The target was a DUF4188 domain-containing protein.

Target sequence: MPQRPKRQTVDLSGYPDLVVIYLGMRVNALTGVKTLLGFGPKISAAVDAHPDGLLLHENFLLSLHHFGMRQYWRDFDSLEARSRSEPHRIWWRDFLKDSRGTGFWHETYLRSGGIEAVYVDMQSPAGLARFAPLVEPRGAMFTARHRAGLGGTSPGDAESEGEVYSG

Starting nanobody sequence: QLQLVESGGGLVQPGGSLRLSCEASGSISNIIGRAWYRQAPGKQRELVAWINGGGEALYADSVKGRFTISRDNAKNTVYLQMNSLRPEDTAIYYCAALEITDTSWKLHWGKGTPVTVSS

The two are predicted to dock like this:
């Protein structure tokens, strides 16, 4: 039989208070390059210190001059404690006075607002799968609505991609 | 391991020109931009020019209109064309490359090439 795509999700039962912060910094001028180059080692050092509650840190490139990172925290209190500590507190104070050739943004997502994921044929999955177990999306985990905690009708426990889409 | 090697420095008269080269060897897949810095005696190292992966360039105000950063991707080389040189441009010039991986930031440096502008 031909091999079907392997569809996986994550078991987030161990992370009931999970918080995700998504943020970026855009270089708008040459001084922004200097700002970025001064900022990066401090972020790397802060992550390498394994702050309490930090589950995962990811860097990525949004464009050639727009740099992003995403962090996964055990709960909001741990994220907030980190944001108030050095060096993050000094960084916020300084950026409020002068962005020094950069722009920045952040978004915060709470588990209470619904979080779900799907991975299809991912050899090295990113994000949630790097700290939470991968599982087959069956029963209550089959639909995105149910995985996000939003309720509704779901297929039974025996249902899987192969059982639903056999053809 | 990424290595950066500068060349093209030397002694030149005011008003003259030099072209610096910086060849990169090793893994370059995560290099998001290349830069030229300079450090005059007794001064802090300063960013002079930057070029990103798409070829967009930025310059310090002190060199705009006189210096041009460019690249040759086939040779993994960036250049700094320096025209209308002044005694104030005398410095050691350093090539740099910014590497960002999914977990870390690294700024790679060359050894530097000296430029002297004097009569």
């Amino acid at each position: 039989m031909p091999q079907r795509p392997k569809r996986q999700t994550v078991d987030l039962s161990g992370y009931p208070d999970l918080v995700v912060i998504y943020l970026g910094m855009r270089v708008n001028a040459l001084t922004g390059v200097k700002t970025l180059l001064g900022f990066g080692p401090k972020i790397s050092a802060a992550v390498d210190a394994h702050p309490d509650g930090l589950l995962l840190h990811e860097n990525f490139l949004l464009s050639l001059h727009h740099f992003g990172m995403r962090q996964y925290w055990r709960d909001f209190d741990s994220l907030e404690a980190r944001s108030r500590s050095e060096p993050h507190r000094i960084w916020w104070r300084d950026f409020l006075k002068d962005s020094r050739g950069t722009g920045f943004w952040h978004e915060t997502y709470l588990r209470s607002g619904g979080i779900e994921a799907v991975y299809v044929d991912m050899q090295s999955p990113a994000g949630l799968a790097r700290f939470a177990p991968l599982v087959e999306p069956r029963g209550a985990m089959f639909t995105a609505r149910h995985r996000a905690g939003l309720g509704g009708t779901s297929p039974g426990d025996a249902e899987s991609e192969g059982e639903v889409y056999s053809g | 391991q990424l290595q950066l090697v500068e060349s093209g420095g030397g002694l030149v008269q005011p008003g003259g020109s030099l072209r610096l080269s910086c060849e990169a060897s090793g893994s370059i897949s995560n290099i998001i931009g290349r830069a030229w810095y300079r450090q005059a005696p007794g001064k802090q190292r300063e960013l002079v020019a930057w070029i990103n992966g798409g070829g967009e360039a930025l310059y310090a105000d002190s060199v705009k209109g006189r210096f041009t950063i460019s690249r040759d991707n086939a040779k993994n080389t960036v250049y700094l064309q320096m025209n209308s040189l002044r005694p104030e441009d005398t410095a050691i010039y350093y090539c740099a490359a910014l590497e960002i991986t999914d977990t870390s930031w690294k700024l790679h440096w060359g050894k530097g090439t000296p430029v002297t502008v004097s009569s």

No experiment stands behind the structures or binding outcomes described here; all are computed predictions.

The first step made the edit W50->V in the binder's CDR2 (residues are numbered sequentially along each chain), and the model estimated that it diminished binding. The tryptophan had rested against V33 on a target helix. The variant could not be placed reliably on the target, so its contacts were unknown, but valine may have been too small to cover that hydrophobic surface. The starting design remained the current lead.

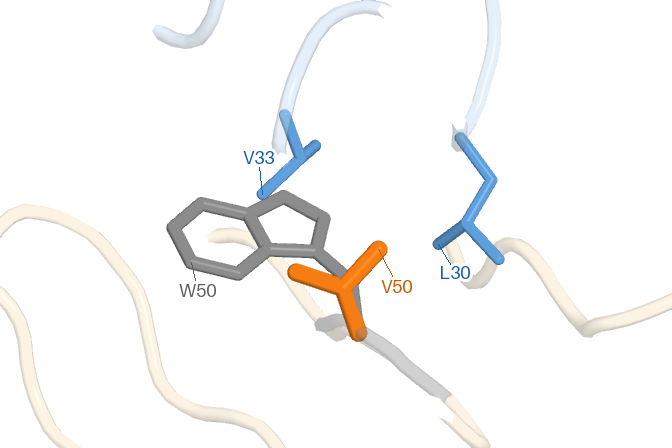
W50->V is shown with the variant laid onto the earlier design's pose, the old side chain in gray, the new one in orange and target residues L30 and V33 in blue. In every panel, a dashed line is a polar contact in that particular model; the text follows the consensus of the predictions, so the two can differ.

The predicted effect of W50->Y on affinity was detrimental. Again no dependable binding geometry emerged. Since tyrosine is also aromatic, a ring alone was apparently not enough beside target V33, and the size and shape of the indole probably mattered. W50 stayed.

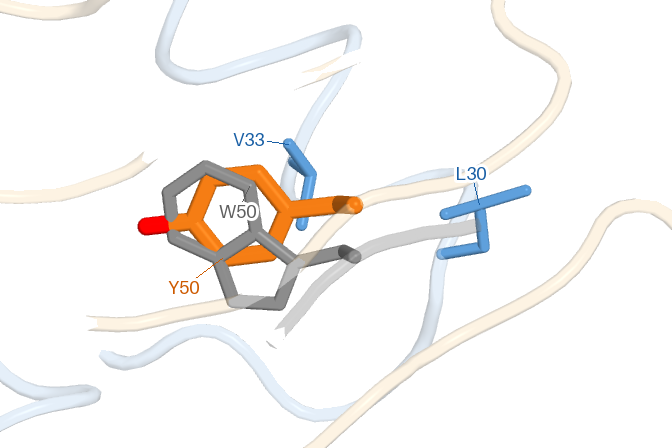
W50->Y is shown beside target residues L30 and V33.

Modelling of I100->M, in CDR3, placed it above the current lead. Isoleucine had lain against target N59 and F67, whereas methionine ran along N59, F60 and L61 of a target strand. Its longer, unbranched chain plausibly followed that strand better. Nearby, binder D102 gained a salt bridge to target R130 and binder W105 settled against target N59, although binder N52 lost its hydrogen bond to target H65. The edit was carried forward.

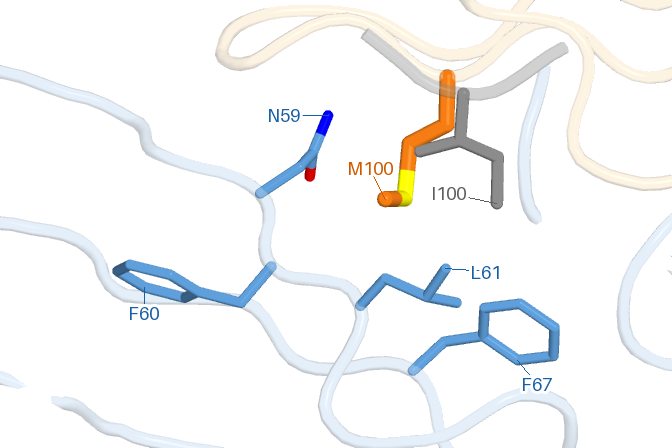
I100->M is shown with target residues N59, F60, L61 and F67.

With T103->I/L107->I in CDR3, the binder was predicted to hold the target about as before. Position 103 only grazed target H57 and N59 with either side chain. Isoleucine at 107 kept the leucine's contact with target L37 and added P41, while the hydrogen bonding to target H65 passed from binder E56 to W50 and N52. One aliphatic residue seemed to serve much like the other, and neither edit was kept.

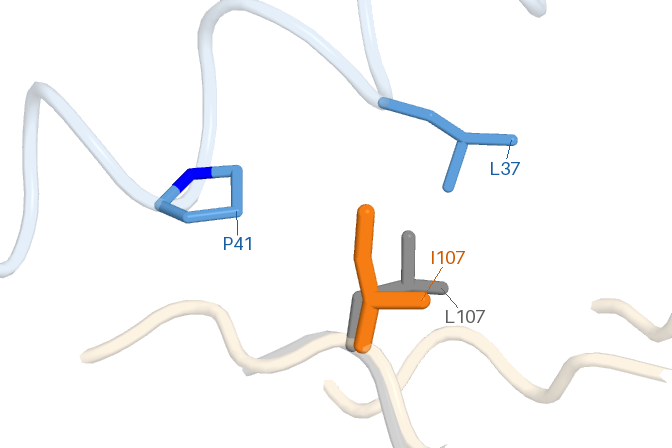
L107->I is shown with target residues L37 and P41.

In the computed comparison, I28->T/E56->D seemed neutral for binding. Position 28, in CDR1, had no lasting contact with the target before or after. In CDR2, aspartate at 56 lay against target H65 and hydrogen-bonded to it as glutamate had, suggesting that a carboxylate could reach it from either length of side chain. The current lead was unchanged.

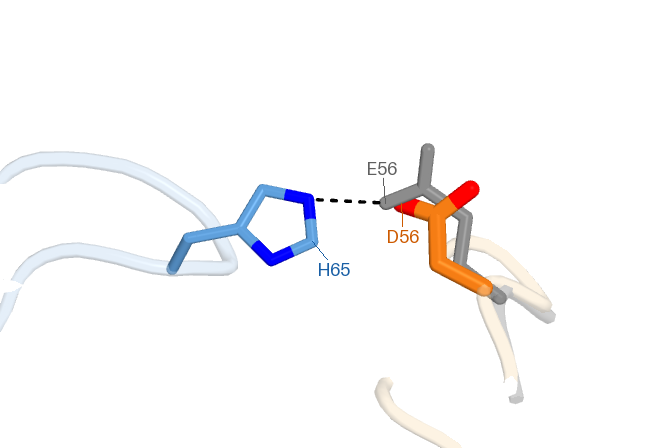
E56->D is shown beside target residue H65.

When T101->L was considered, binding was expected to stay level with the current lead. This CDR3 residue hydrogen-bonded to target N59 through the backbone, an interaction that leucine preserved, which probably explains the tolerance. Elsewhere the salt bridge from binder D102 to target R130 disappeared and the bonds to target H65 were rearranged, with no evident net cost. The edit was set aside.

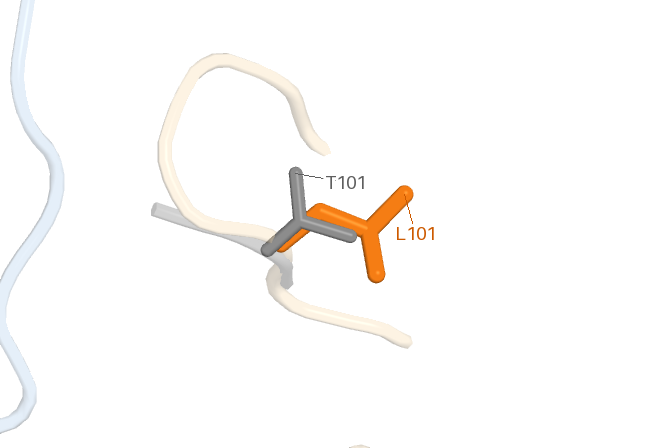
T101->L is shown with no target residue close enough to be drawn.

The model estimated that Y59->F/D102->Y boosted binding. Binder position 59, in CDR2, only brushed target L30 in either form. At 102, tyrosine gave up the salt bridge to target R130 but kept the main-chain hydrogen bond with target N59. It also lay against target E58 and A126 and hydrogen-bonded to E58, an acidic neighbour better suited to a neutral phenol than to another carboxylate. These contacts made position 102 the likelier contributor, though neither edit was tested alone. Both entered the current lead.

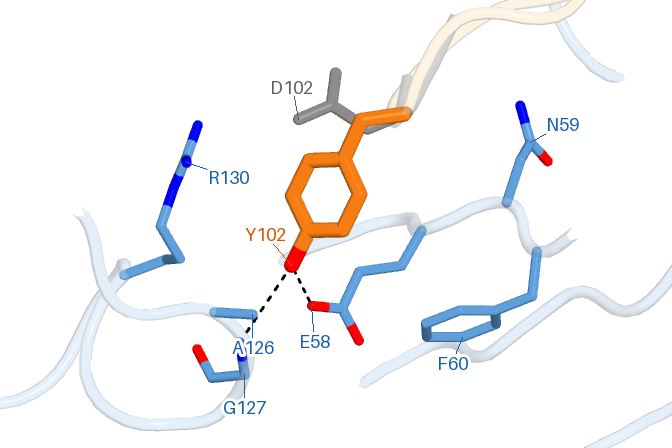
D102->Y is shown among target residues E58, N59, F60, A126, G127 and R130.

For I32->F, in CDR1, the expected effect on affinity was detrimental. Isoleucine had sat against target F67, but phenylalanine met target L61 instead. Binder M100 then exchanged target F60 for F67, and binder L98 lost touch with target L36. The larger ring appeared to disturb an already well-filled hydrophobic cluster, and I32 was retained.

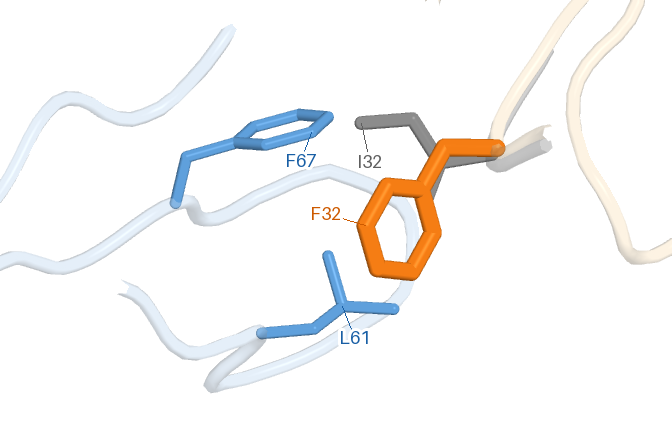
I32->F is shown with target residues L61 and F67.

Evaluating L98->M against the target placed its predicted binding above that of the current lead. This CDR3 leucine had contacted L36 and L37 on the target's helical surface. Methionine kept L37 and reached P41 in place of L36, so a flexible chain that remained nonpolar may have fitted the surface more comfortably. The variant became the current lead.

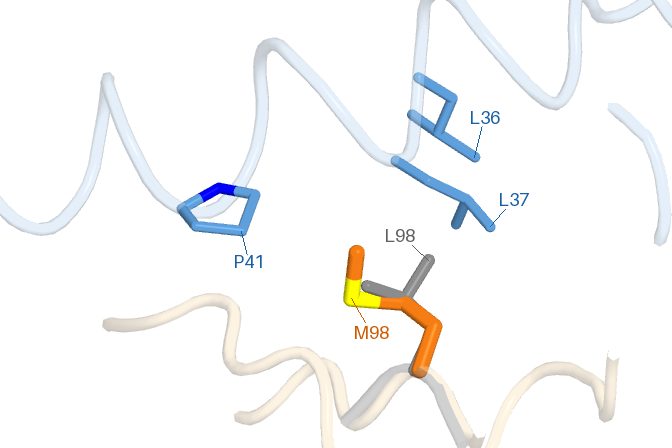
L98->M is shown with target residues L36, L37 and P41.

With W50->L/T103->H in place, the binder was predicted to bind far more loosely. Binder W50 had covered target V33 and L37, while T103 had merely skimmed target H57 and N59. No trustworthy arrangement of the new complex was found. Loss of the tryptophan was the more plausible cause, but this step could not separate the edits, and both were dropped.

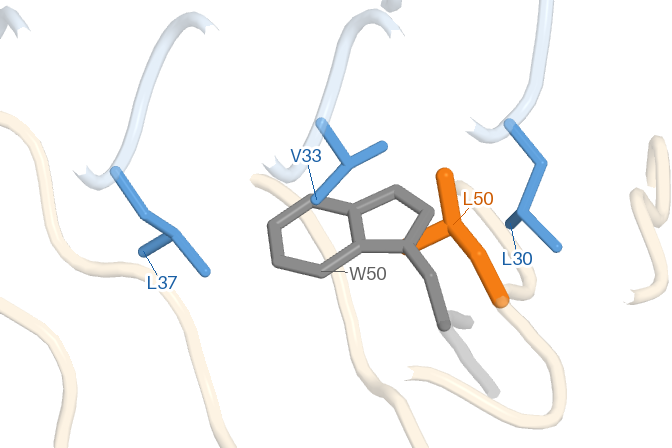
W50->L, one of the paired edits, is shown with target residues L30, V33 and L37.

Modelled on its own, W50->L seemed to hurt binding severely. The binder again lacked a reliable position on the target, so this edit sufficed for a large loss without T103->H. Valine, tyrosine and leucine had all fallen short of tryptophan, suggesting that the patch at target V33 and L37 called for its broad, fused rings. W50 was kept.

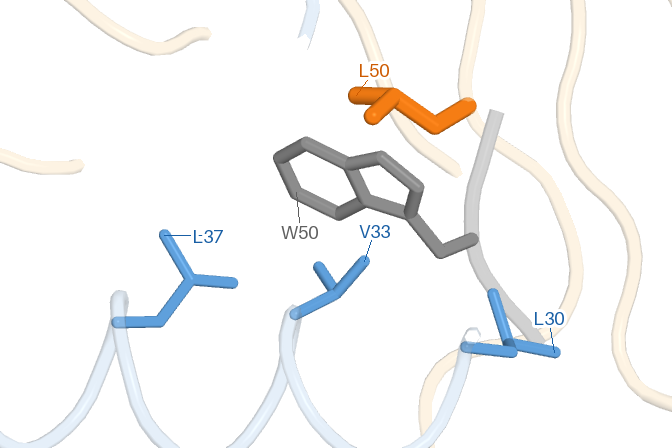
W50->L alone is shown with target residues L30, V33 and L37.

Once G54->Y was introduced into CDR2, binding was expected to fall far below that of the current lead. Glycine had scarcely reached target L64, and tyrosine lay against it, while the hydrogen bond to target H65 moved from binder E56 to W50. These contacts did not explain so large a loss. The loop may have needed a backbone conformation that glycine adopts most easily. The edit was discarded.

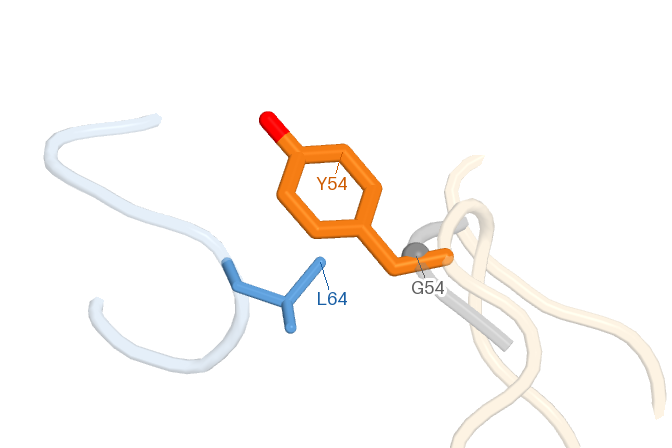
G54->Y is shown beside target residue L64.

The model estimated that S104->E, in CDR3, left binding essentially unchanged. The backbone hydrogen bond to target N59 survived, although the new carboxylate came close to the like charge of target D48. Any repulsion was apparently small or offset, and as at binder position 101, the main chain seemed to matter more than the side chain. Serine remained.

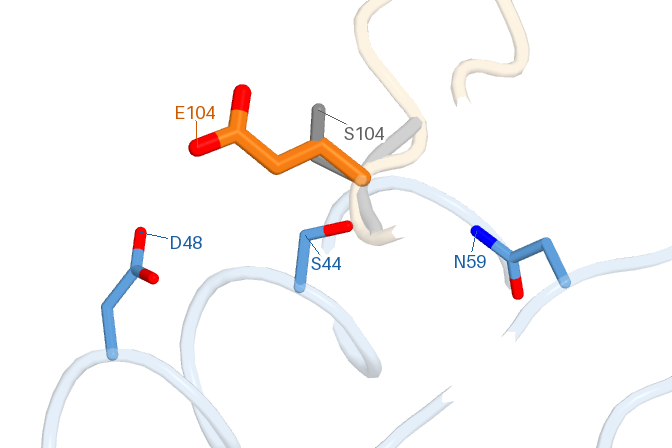
S104->E is shown with target residues S44, D48 and N59.

The computed effect of N52->S on affinity was strongly detrimental. In the current lead this CDR2 asparagine made only glancing contact with target L64 and H65, and serine actually sat more closely against H65. The contacts therefore gave no reason for the loss. Asparagine may have helped to hold the loop in shape, and it was retained.

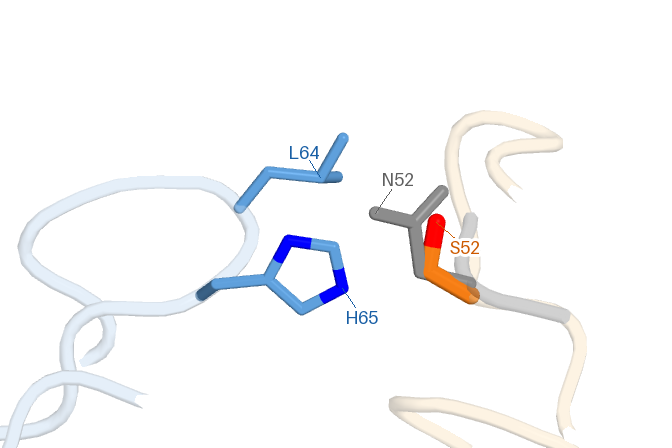
N52->S is shown with target residues L64 and H65.

Modelling of G53->M placed it level with the current lead. Methionine leaned against target L64, which glycine had hardly reached, yet the added hydrophobic contact brought no predicted advantage. This CDR2 position evidently had room for a long side chain without needing one. The edit was not carried forward.

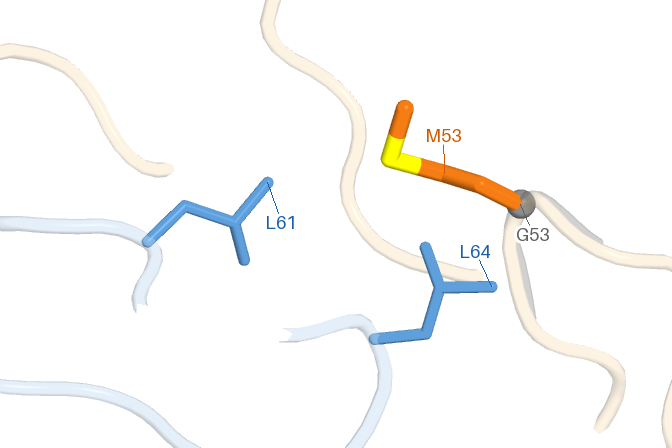
G53->M is shown with target residues L61 and L64.

With M98->Q in place, the binder was expected to hold the target much more loosely. Glutamine still touched target L37 but no longer P41. Binder W50 also lost target L37, and binder W105 lost both its packing and its hydrogen bond with target N59. Glutamine resembles methionine in length, so the likely fault was a polar amide on a surface that had accommodated the nonpolar leucine and methionine. M98 stayed.

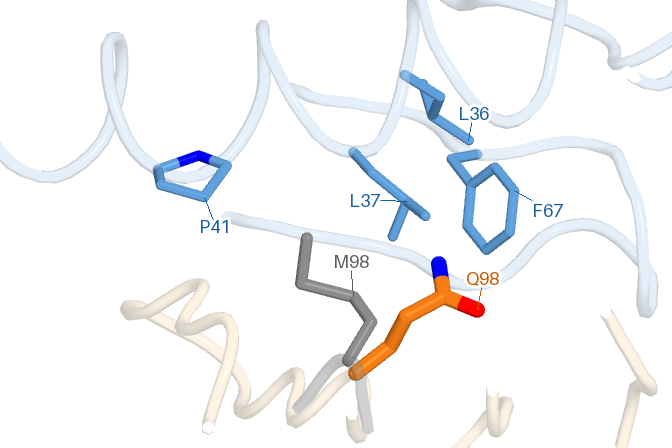
M98->Q is shown with target residues L36, L37, P41 and F67.

In the prediction, G54->L/F59->Y seemed to hurt binding greatly. Leucine at 54 rested on target L64, while the restored tyrosine at binder position 59 stayed at the fringe of target L30. The edits were not separated, but the result echoed G54->Y and pointed to loss of the glycine. Neither was kept.

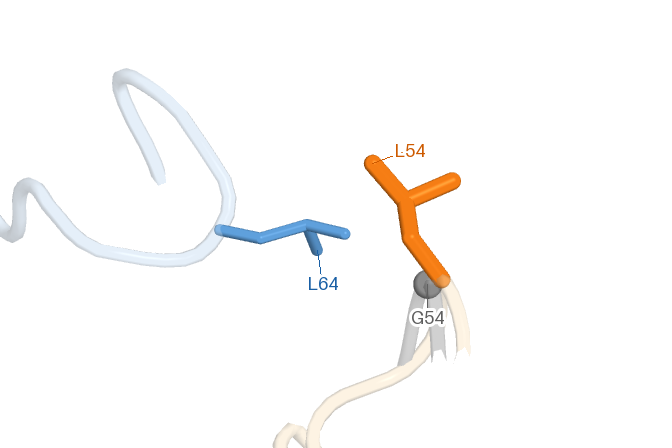
G54->L is shown beside target residue L64.

When G54->F was considered, binding was expected to decrease sharply relative to the current lead. Phenylalanine reached target L64 just as tyrosine and leucine had, and it too was rejected. The tyrosine's hydroxyl was thus unlikely to have been the problem. All three variants were consistent with a loop position that could not accept bulk or that depended on glycine's backbone freedom.

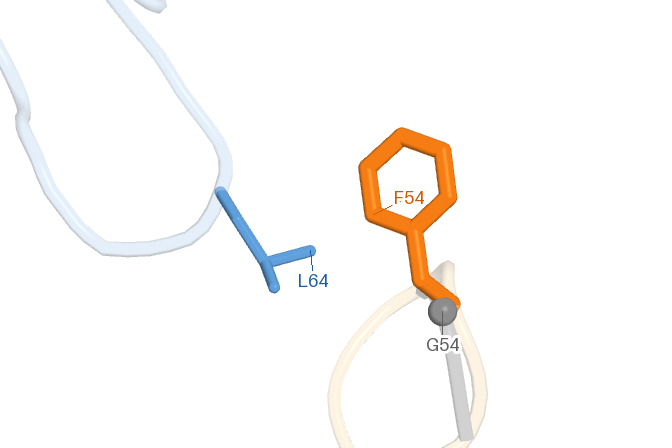
G54->F is shown beside target residue L64.

The best design of the series carried Y59->F/L98->M/I100->M/D102->Y. Its predicted binding ranked far above that of the start, and its interface was modelled with moderate confidence.

Final nanobody sequence: QLQLVESGGGLVQPGGSLRLSCEASGSISNIIGRAWYRQAPGKQRELVAWINGGGEALFADSVKGRFTISRDNAKNTVYLQMNSLRPEDTAIYYCAAMEMTYTSWKLHWGKGTPVTVSS

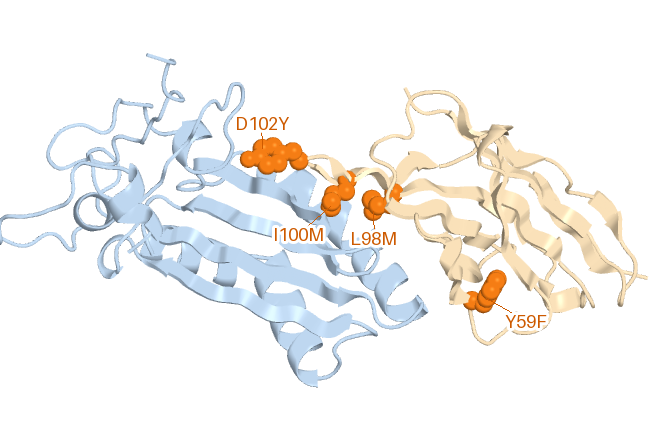
The whole final complex is shown with the target in pale blue, the binder in pale orange and the side chains that differ from the start as orange spheres.

Against this target, the predictions favored broad nonpolar cover of the helical surface running from target L30 to P41. The binder did best with tryptophan at 50, over target V33 and L37, and methionine at 98, over target L37 and P41. Binder Y37, L47, L58, W105 and L107 completed that cover, although only L107 among them was varied. On the target's strands, the predictions preferred isoleucine at binder position 32, against target F67, and methionine at 100, along target N59 to L61. Tyrosine at binder position 102, beside target E58 and A126, was favored together with phenylalanine at 59. Backbone hydrogen bonds tied binder residues 101, 102 and 104 to target N59.

The predictions argued against a smaller residue at binder position 50, a polar one at 98, an aromatic ring at 32, serine in place of N52 and a bulky replacement for G54. The edits tried at binder positions 28, 53, 56, 101, 104 and 107, along with isoleucine at 103, were tolerated without benefit. Added contact with target L64 never improved predicted binding, and the favored design left the CDR2 residues facing it as they were.